# Antibody interface edits against the UvrC GIY-YIG domain

The site on the GIY-YIG domain of UvrABC system protein C from Deinococcus geothermalis poses a mixed chemical problem. Aliphatic and aromatic side chains lie beside aspartates, arginines and exposed backbone, so a binder has to cover nonpolar surface without leaving polar groups buried and unpaired.

Target sequence: ASPGVYIFRRGGTPIYIGKAVNLRSRVAQHFKAGGKSGKFTALADSLDFITTRNEVEALILEANLIKQHRPHYNV

Starting antibody Fv: VH: QVQLVQSGAEVKKPGASVKVSCKASGYTFTSYRLNWMRQAPGQGLEWMGWIVPFFDVSKYADKFQGRVTFTLDTSISTAYMELSRLRSDDTAVYYCAREPNLPTQVVDYWGQGTLVTVSS VL: DVVMTQSPLSLPVTLGQPASISCRSSQSLVDSDGNTYLHWYLQKPGQSPQLLIYKVSNRFSGVPDRFSGSGSGTDFTLKISRVEAEDVGVYYCMQNLRAPITFGQGTKLEIK

In silico complex, binder last:
Amino acid sequence: ASPGVYIFRRGGTPIYIGKAVNLRSRVAQHFKAGGKSGKFTALADSLDFITTRNEVEALILEANLIKQHRPHYNV
Amino acid sequence: QVQLVQSGAEVKKPGASVKVSCKASGYTFTSYRLNWMRQAPGQGLEWMGWIVPFFDVSKYADKFQGRVTFTLDTSISTAYMELSRLRSDDTAVYYCAREPNLPTQVVDYWGQGTLVTVSS
Amino acid sequence: DVVMTQSPLSLPVTLGQPASISCRSSQSLVDSDGNTYLHWYLQKPGQSPQLLIYKVSNRFSGVPDRFSGSGSGTDFTLKISRVEAEDVGVYYCMQNLRAPITFGQGTKLEIK
Repeated sequence: ASPGVYIFRRGGTPIYIGKAVNLRSRVAQHFKAGGKSGKFTALADSLDFITTRNEVEALILEANLIKQHRPHYNV
Repeated sequence: QVQLVQSGAEVKKPGASVKVSCKASGYTFTSYRLNWMRQAPGQGLEWMGWIVPFFDVSKYADKFQGRVTFTLDTSISTAYMELSRLRSDDTAVYYCAREPNLPTQVVDYWGQGTLVTVSS
Repeated sequence: DVVMTQSPLSLPVTLGQPASISCRSSQSLVDSDGNTYLHWYLQKPGQSPQLLIYKVSNRFSGVPDRFSGSGSGTDFTLKISRVEAEDVGVYYCMQNLRAPITFGQGTKLEIK
């Protein structure tokens, strides 16, 4: 498992962007969860990821991507 | 060199299940999505879904939801597609196909195909 | 679902002459970053599909420069400047912007 950022997209548009210390575990949680997670996992057309060297790089990358794309399911 | 090698042709009766394998080589298996498509004789191509090996999560086309399952054996860089409750209209050539993660995001390499014949 | 419509469905061509295949999508294939997710594949007789052109106009590795793609939004064209015998097969346009991934009906190119 690696730290990094994951991206759920619909129609090419990011709809949820998240970070994790363990990408595999975090994404699995979203697929098991109901509510908001259940909505964007069901709507997504694709799931992409970017591994980073550490959690700090993941945090910075996530913040930049959320600011850039303003995904519907992020705050 | 990228290769996707699929299991051999199958003949099945209606109601049975089939499991097609797709062994990948020449690239990092867990870094690319895999799509499954099929092509009925004399027909066009139909998407069945994808699996993201890195996460072991799948998305299935609505038509196949509840009948198809994608699984992996990452230790041998192999993906599997299992289709249950087979019908005669499931007769087709089944393909696995690779899709790079960002930035390209295009289905680029295909397996050689697996003919599944469903006959009563 | 995004419907992909090709024309013509049958394309007999004299060796050495140009060929042109049209593809129309029922929805725009442009994403929020301006990329267009329209691709062309050739399925030679007895073979699996092979990628020719991705994202409208980019030739895939090893594809001869006689193949070119163009178009925007919902209307796309694949051109072959001089058809060779090895170009025989069925050509498909495909979109992967929206699930389900969908293909055109195919255009069968034959030498007459």

Numbering is sequential along each chain and follows no antibody scheme. All structures and changes in binding come from computation, not from measurement. Each variant is compared with the parent sequence, the best design up to that point.

## Heavy-chain p.Phe55Met and light-chain p.Asp31Gly

This pair of edits scores level with the parent sequence and is not kept. In CDR-H2, methionine covers target Leu23, Arg24, Val27, Leu47 and Phe49 as phenylalanine does, suggesting that a flexible nonpolar side chain can serve here. In CDR-L1, glycine gives up the packing against target Gly12.

Other shifts may offset one another. Heavy-chain Phe54 leaves target Arg24 and meets Thr51, heavy-chain Asp56 forms a salt bridge with that arginine, and light-chain Ser32 hydrogen-bonds to the target Gly12 backbone.

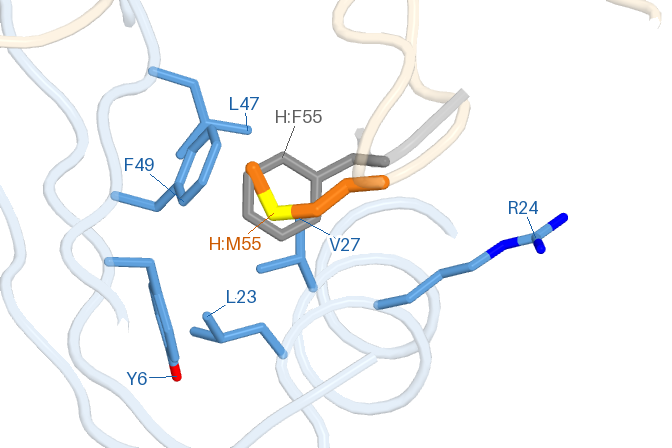
Heavy-chain p.Phe55Met, with the old side chain gray, the new one orange, and target residues including Leu23, Val27 and Phe49 blue. These views use one predicted model apiece and draw its polar contacts as dashes; the text goes by what most predictions agree on, which may be fewer bonds.

## Heavy-chain p.Trp50Tyr and p.Leu102Ile

Together these edits bring a large predicted loss, and the complex cannot be modelled reliably. In the parent sequence, heavy-chain Trp50 lies against target Asp45 and Ser46 and hydrogen-bonds to the Asp45 backbone, while heavy-chain Leu102 meets target Arg9 and Asp48. A smaller ring or an earlier branch point could spoil that fit, but the two effects are not separated.

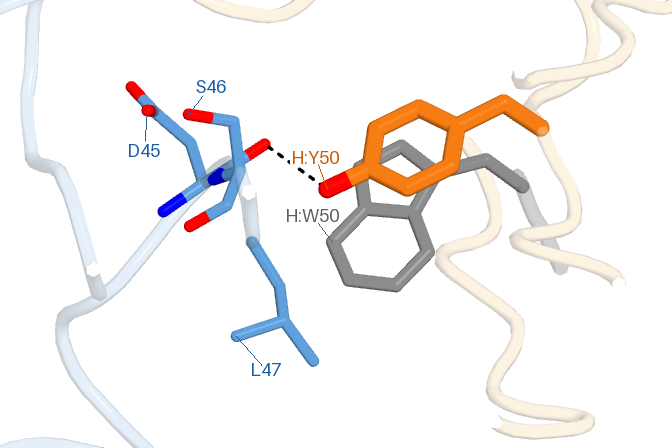
Heavy-chain p.Trp50Tyr beside target Asp45, Ser46 and Leu47.

## Heavy-chain p.Val57Phe

The variant scores far below the parent sequence. The original CDR-H2 valine rests against Phe31 on a target helix. No dependable pose emerges with phenylalanine, whose rigid ring may be too large for the space.

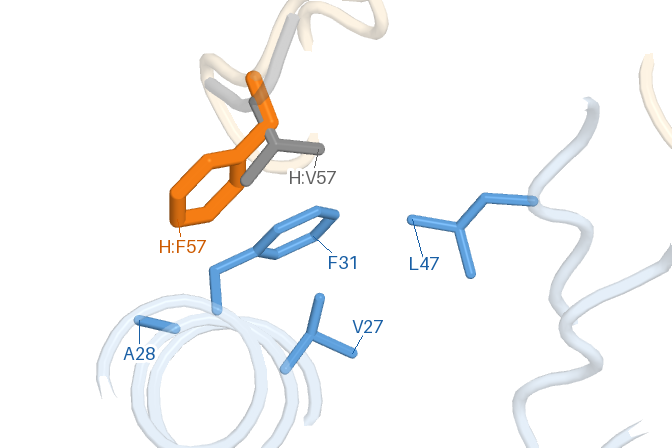
Heavy-chain p.Val57Phe near target Val27, Phe31 and Leu47.

## Heavy-chain p.Gln105Asn and light-chain p.Arg98His

This combination comes out far behind in the prediction, with its placement uncertain. Before the edits, heavy-chain Gln105 hydrogen-bonds to target Asp48, and light-chain Arg98 forms a salt bridge with target Asp45 despite lying near target Arg10. Both replacements are shorter and histidine is mostly neutral, so either polar link might be lost.

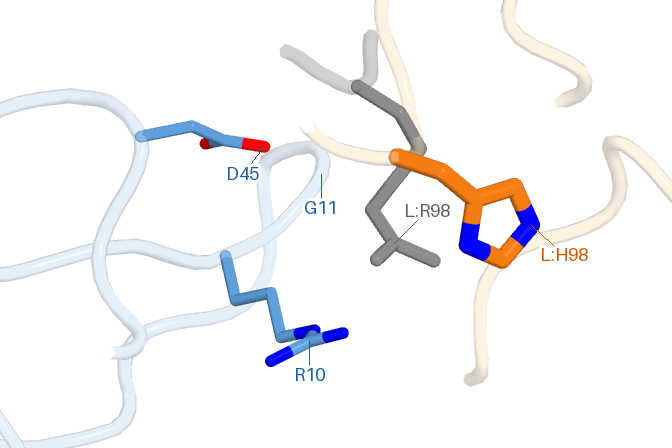
Light-chain p.Arg98His with target Arg10, Gly11 and Asp45.

## Heavy-chain p.Ser31Trp and p.Phe54Val

A large predicted loss follows these edits, leaving no trustworthy pose. In the parent sequence, heavy-chain Ser31 only grazes target Phe49, whereas heavy-chain Phe54 covers target Leu23, Arg24 and Phe49. Valine probably covers less of this patch, and tryptophan may crowd its edge.

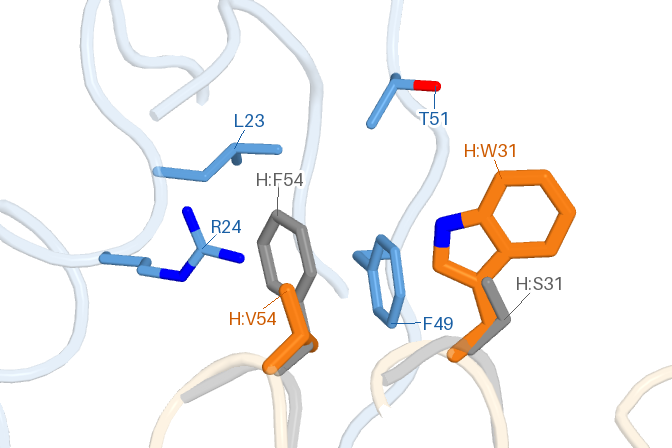
Heavy-chain p.Ser31Trp and p.Phe54Val laid onto the earlier pose, with target Leu23, Arg24 and Phe49.

## Heavy-chain p.Arg33Asn and light-chain p.Asp31Leu

With these edits, the design scores below the parent sequence. Arg33 in CDR-H1 forms a salt bridge with target Asp48 and a hydrogen bond to the target Leu47 backbone; asparagine merely brushes Leu47. The light-chain leucine still lies against target Gly12. Losing the arginine's bonds is a plausible cause, although contacts also shift elsewhere and neither edit is isolated.

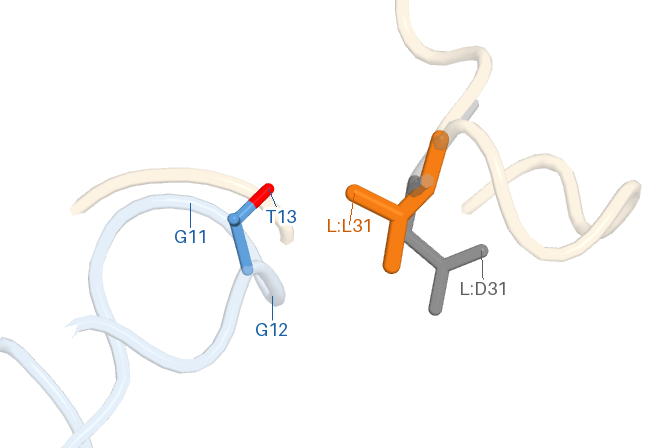
Light-chain p.Asp31Leu beside target Gly11, Gly12 and Thr13.

## Heavy-chain p.Arg33Tyr and p.Phe54Pro

The prediction puts this variant far behind and settles on no reliable pose. Tyrosine cannot supply the charge that pairs with target Asp48. Proline removes the ring covering target Leu23 and Phe49, and may distort the CDR-H2 backbone where it hydrogen-bonds to target Arg24.

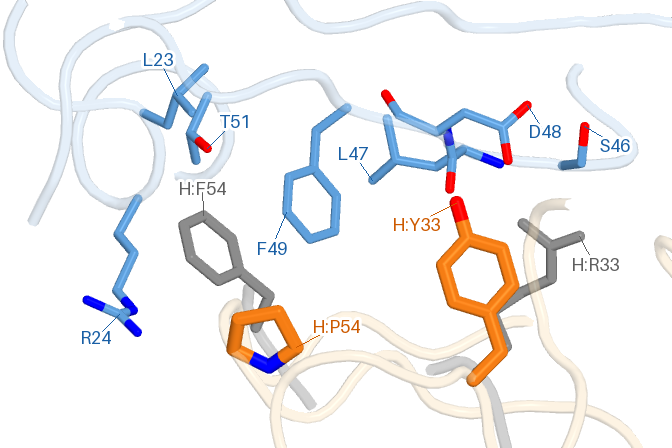
Heavy-chain p.Arg33Tyr and p.Phe54Pro laid onto the earlier pose, with target Arg24, Asp48 and Phe49.

## Heavy-chain p.Arg33Leu and p.Asn101Val

These edits give a large predicted loss, and the new contacts cannot be assigned. In the parent sequence, Asn101 of CDR-H3 touches target Asp48 and hydrogen-bonds to the target Phe49 backbone. Placing nonpolar residues both here and at heavy-chain position 33 may leave the target's Asp48 carboxylate poorly compensated.

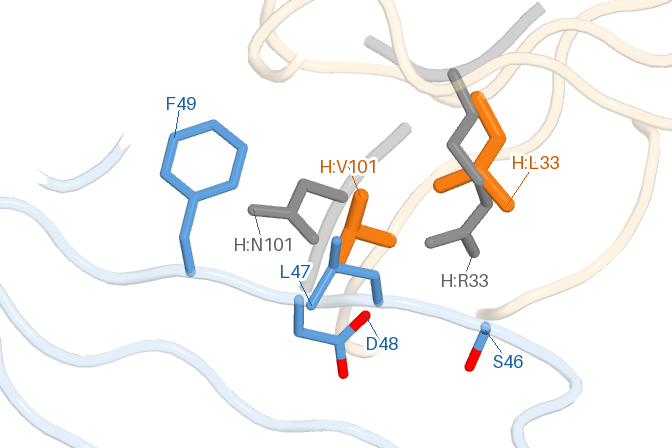
Heavy-chain p.Arg33Leu and p.Asn101Val along target Leu47, Asp48 and Phe49.

## Heavy-chain p.Phe54Gly

This edit alone scores far below the parent sequence, without a credible pose. Glycine removes the side chain that covers target Leu23, Arg24 and Phe49, and also makes the loop more flexible. Either effect could explain the dependence on this CDR-H2 position.

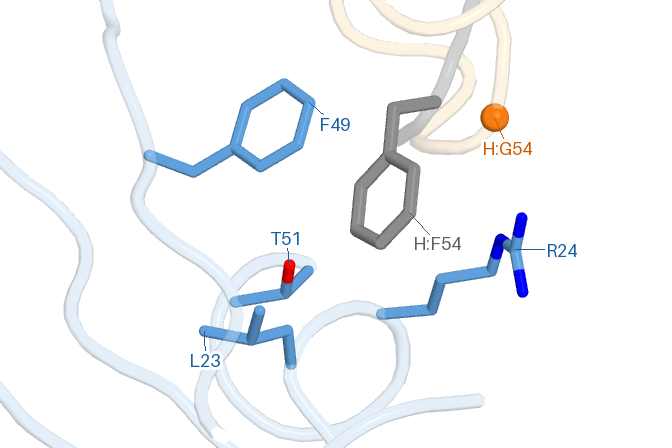
Heavy-chain p.Phe54Gly laid onto the earlier pose, with target Leu23, Arg24 and Phe49.

## Heavy-chain p.Phe54Lys and p.Asn101Leu

The pair comes out behind in the prediction, and the antibody adopts a different pose. The lysine meets target Asp45 and hydrogen-bonds to the target Ala44 backbone, while the leucine finds no consistent partner. A charged side chain may be unsuited to the nonpolar patch that phenylalanine covers, though either edit could contribute.

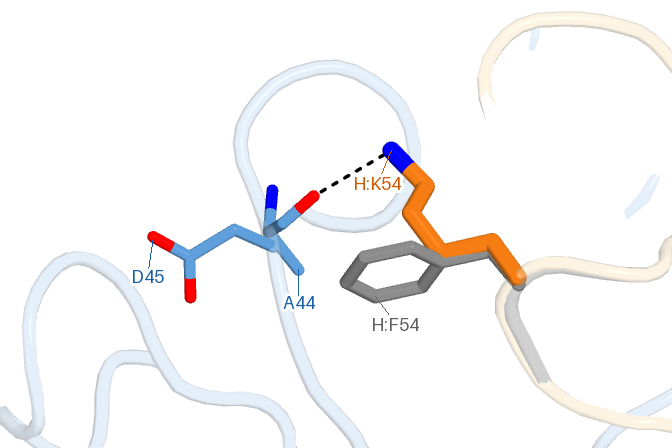
Heavy-chain p.Phe54Lys near target Ala44 and Asp45, with the old binder laid onto the new pose.

## Heavy-chain p.Val57Ile and p.Gln105Arg

This combination scores above the parent sequence and replaces it. Isoleucine keeps valine's contact with target Phe31 and adds a single carbon, perhaps filling space too tight for phenylalanine. At heavy-chain position 105, a hydrogen bond to target Asp48 gives way to one from the longer arginine to the target Gly11 backbone. The predicted gain cannot be assigned to either edit alone.

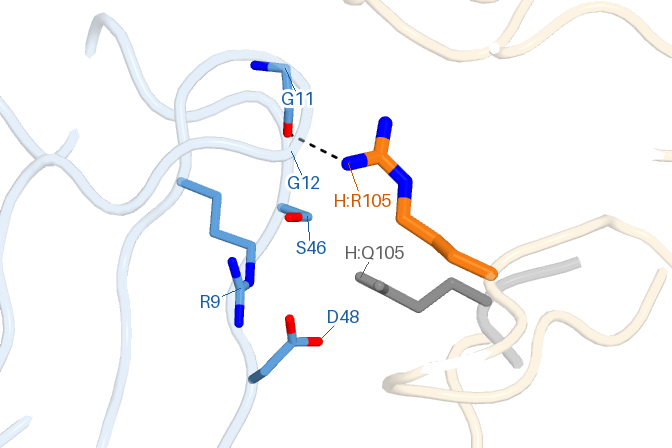
Heavy-chain p.Gln105Arg with target Arg9, Gly11 and Asp48.

## Heavy-chain p.Phe54Leu

Against the new parent sequence, this edit is a large predicted loss. Leucine still touches target Leu23 and Phe49 but loses the packing and backbone hydrogen bond with target Arg24. Among other rearrangements, heavy-chain Trp50 loses its contacts with target Asp45. Since the first variant gives up the same Arg24 contacts at no net cost, the flat ring may matter more for seating CDR-H2 as a whole.

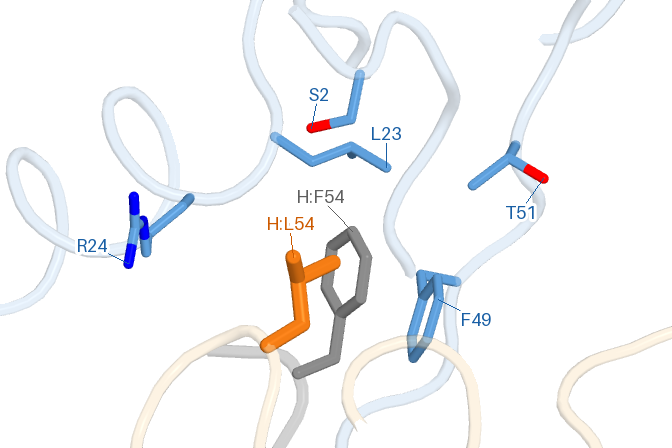
Heavy-chain p.Phe54Leu beside target Leu23, Arg24 and Phe49.

## Heavy-chain p.Phe55Pro

The variant falls far behind in the prediction and cannot be placed with confidence. The original ring spans target Leu23, Arg24 and Val27 on the helix and Leu47 and Phe49 on the strand. Unlike methionine, proline probably lacks the reach to bridge them, and it constrains the loop.

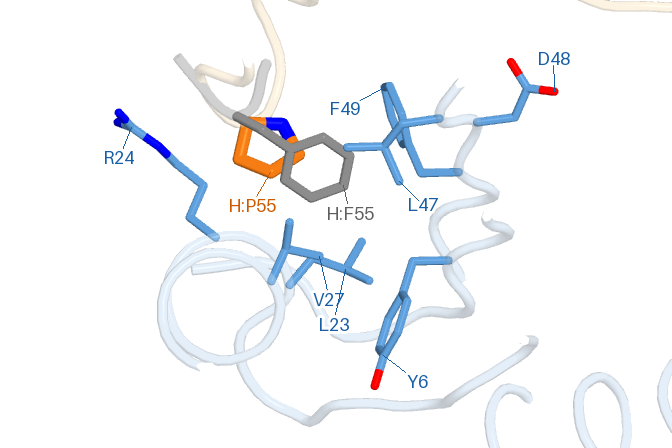
Heavy-chain p.Phe55Pro laid onto the earlier pose, with target Leu23, Val27, Leu47 and Phe49.

## Light-chain p.Ala99Ile

This edit yields a predicted gain and joins the parent sequence. At this CDR-L3 position, both alanine and isoleucine rest against target Asp45 and hydrogen-bond to it through their own backbone. The unchanged contacts do not explain the result, although the larger side chain may fit more snugly.

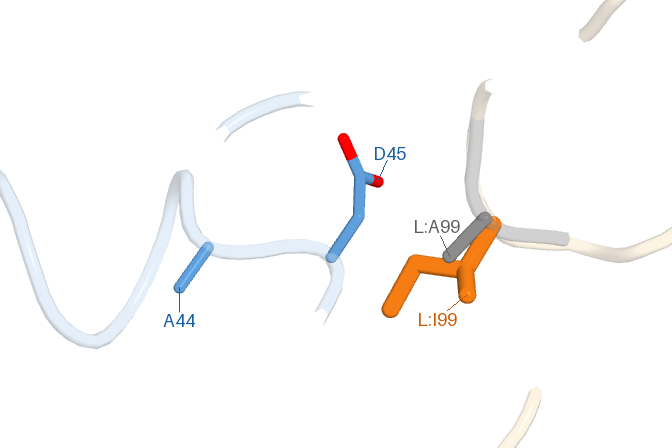
Light-chain p.Ala99Ile next to target Ala44 and Asp45.

## Heavy-chain p.Phe54Gln and light-chain p.Arg98Trp

Together these edits score far below the parent sequence, and the pose is unresolved. Glutamine offers a polar amide to nonpolar target Leu23 and Phe49, while tryptophan cannot reproduce the salt bridge to target Asp45. Either mismatch could be responsible.

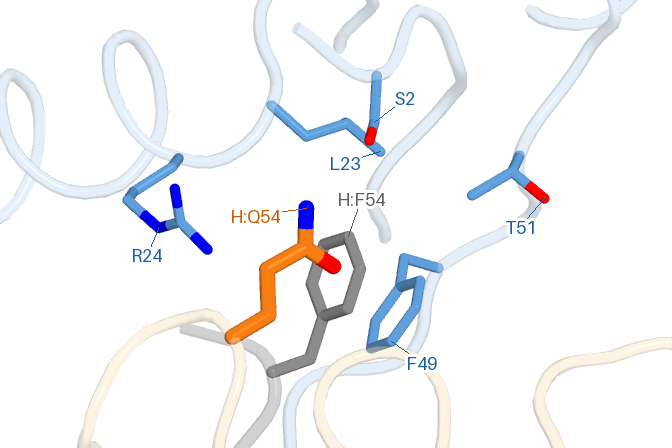
Heavy-chain p.Phe54Gln near target Leu23, Arg24 and Phe49.

## Heavy-chain p.Asn101Leu and p.Pro103Ser

The pair comes out ahead in the prediction, and both edits are kept. Heavy-chain position 101 trades contact with target Asp48 for nonpolar packing against target Phe49. Neither proline nor serine at heavy-chain position 103 consistently touches the target, but removing proline may let CDR-H3 settle differently. The heavy-chain Leu102 backbone gains a hydrogen bond to target Asp48, and heavy-chain Ile57 reaches target Leu47.

The same leucine edit accompanies a predicted loss when paired with heavy-chain p.Phe54Lys, so any benefit from it probably depends on its surroundings.

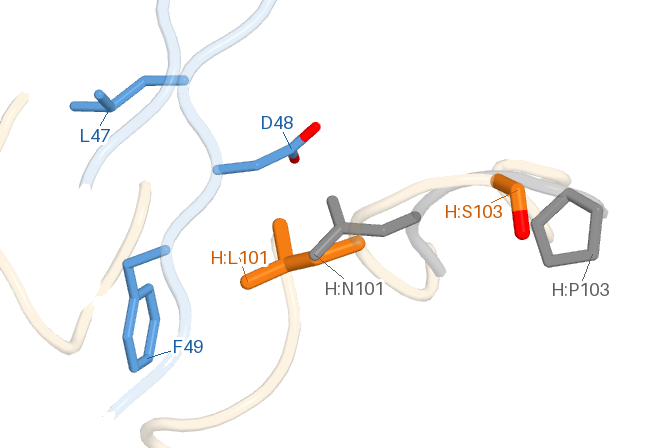
Heavy-chain p.Asn101Leu and p.Pro103Ser with target Leu47, Asp48 and Phe49.

## The resulting design

The best design carries heavy-chain p.Val57Ile, p.Asn101Leu, p.Pro103Ser and p.Gln105Arg with light-chain p.Ala99Ile. It scores far above the starting design, and its interface is predicted with confidence.

Final sequence: VH: QVQLVQSGAEVKKPGASVKVSCKASGYTFTSYRLNWMRQAPGQGLEWMGWIVPFFDISKYADKFQGRVTFTLDTSISTAYMELSRLRSDDTAVYYCAREPLLSTRVVDYWGQGTLVTVSS VL: DVVMTQSPLSLPVTLGQPASISCRSSQSLVDSDGNTYLHWYLQKPGQSPQLLIYKVSNRFSGVPDRFSGSGSGTDFTLKISRVEAEDVGVYYCMQNLRIPITFGQGTKLEIK

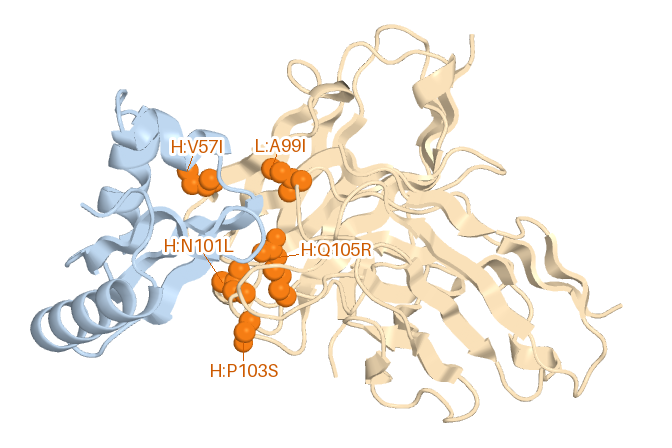
The whole final complex, with the target pale blue, the binder pale orange and side chains that differ from the start as orange spheres.

The predictions favor nonpolar cover over target Leu23, Val27, Phe31, Leu47 and Phe49. On the heavy chain, that means phenylalanine at 54, phenylalanine or possibly methionine at 55, a modest branched side chain at 57, and leucine at 101 in company with serine at 103.

Around this patch, they favor partners for the target's acids and backbone. Heavy-chain Arg33 pairs with target Asp48, while heavy-chain Trp50 and light-chain Arg98 and Ile99 surround target Asp45. Heavy-chain Lys59 and Arg105 supply long hydrogen-bond donors that reach the target backbone.

The clearest edits to avoid are replacing heavy-chain Phe54, even with leucine, and placing proline at heavy-chain 55 or phenylalanine at 57. Removing either salt-bridging arginine or heavy-chain Trp50 also appears unfavorable, though that evidence comes only from paired edits.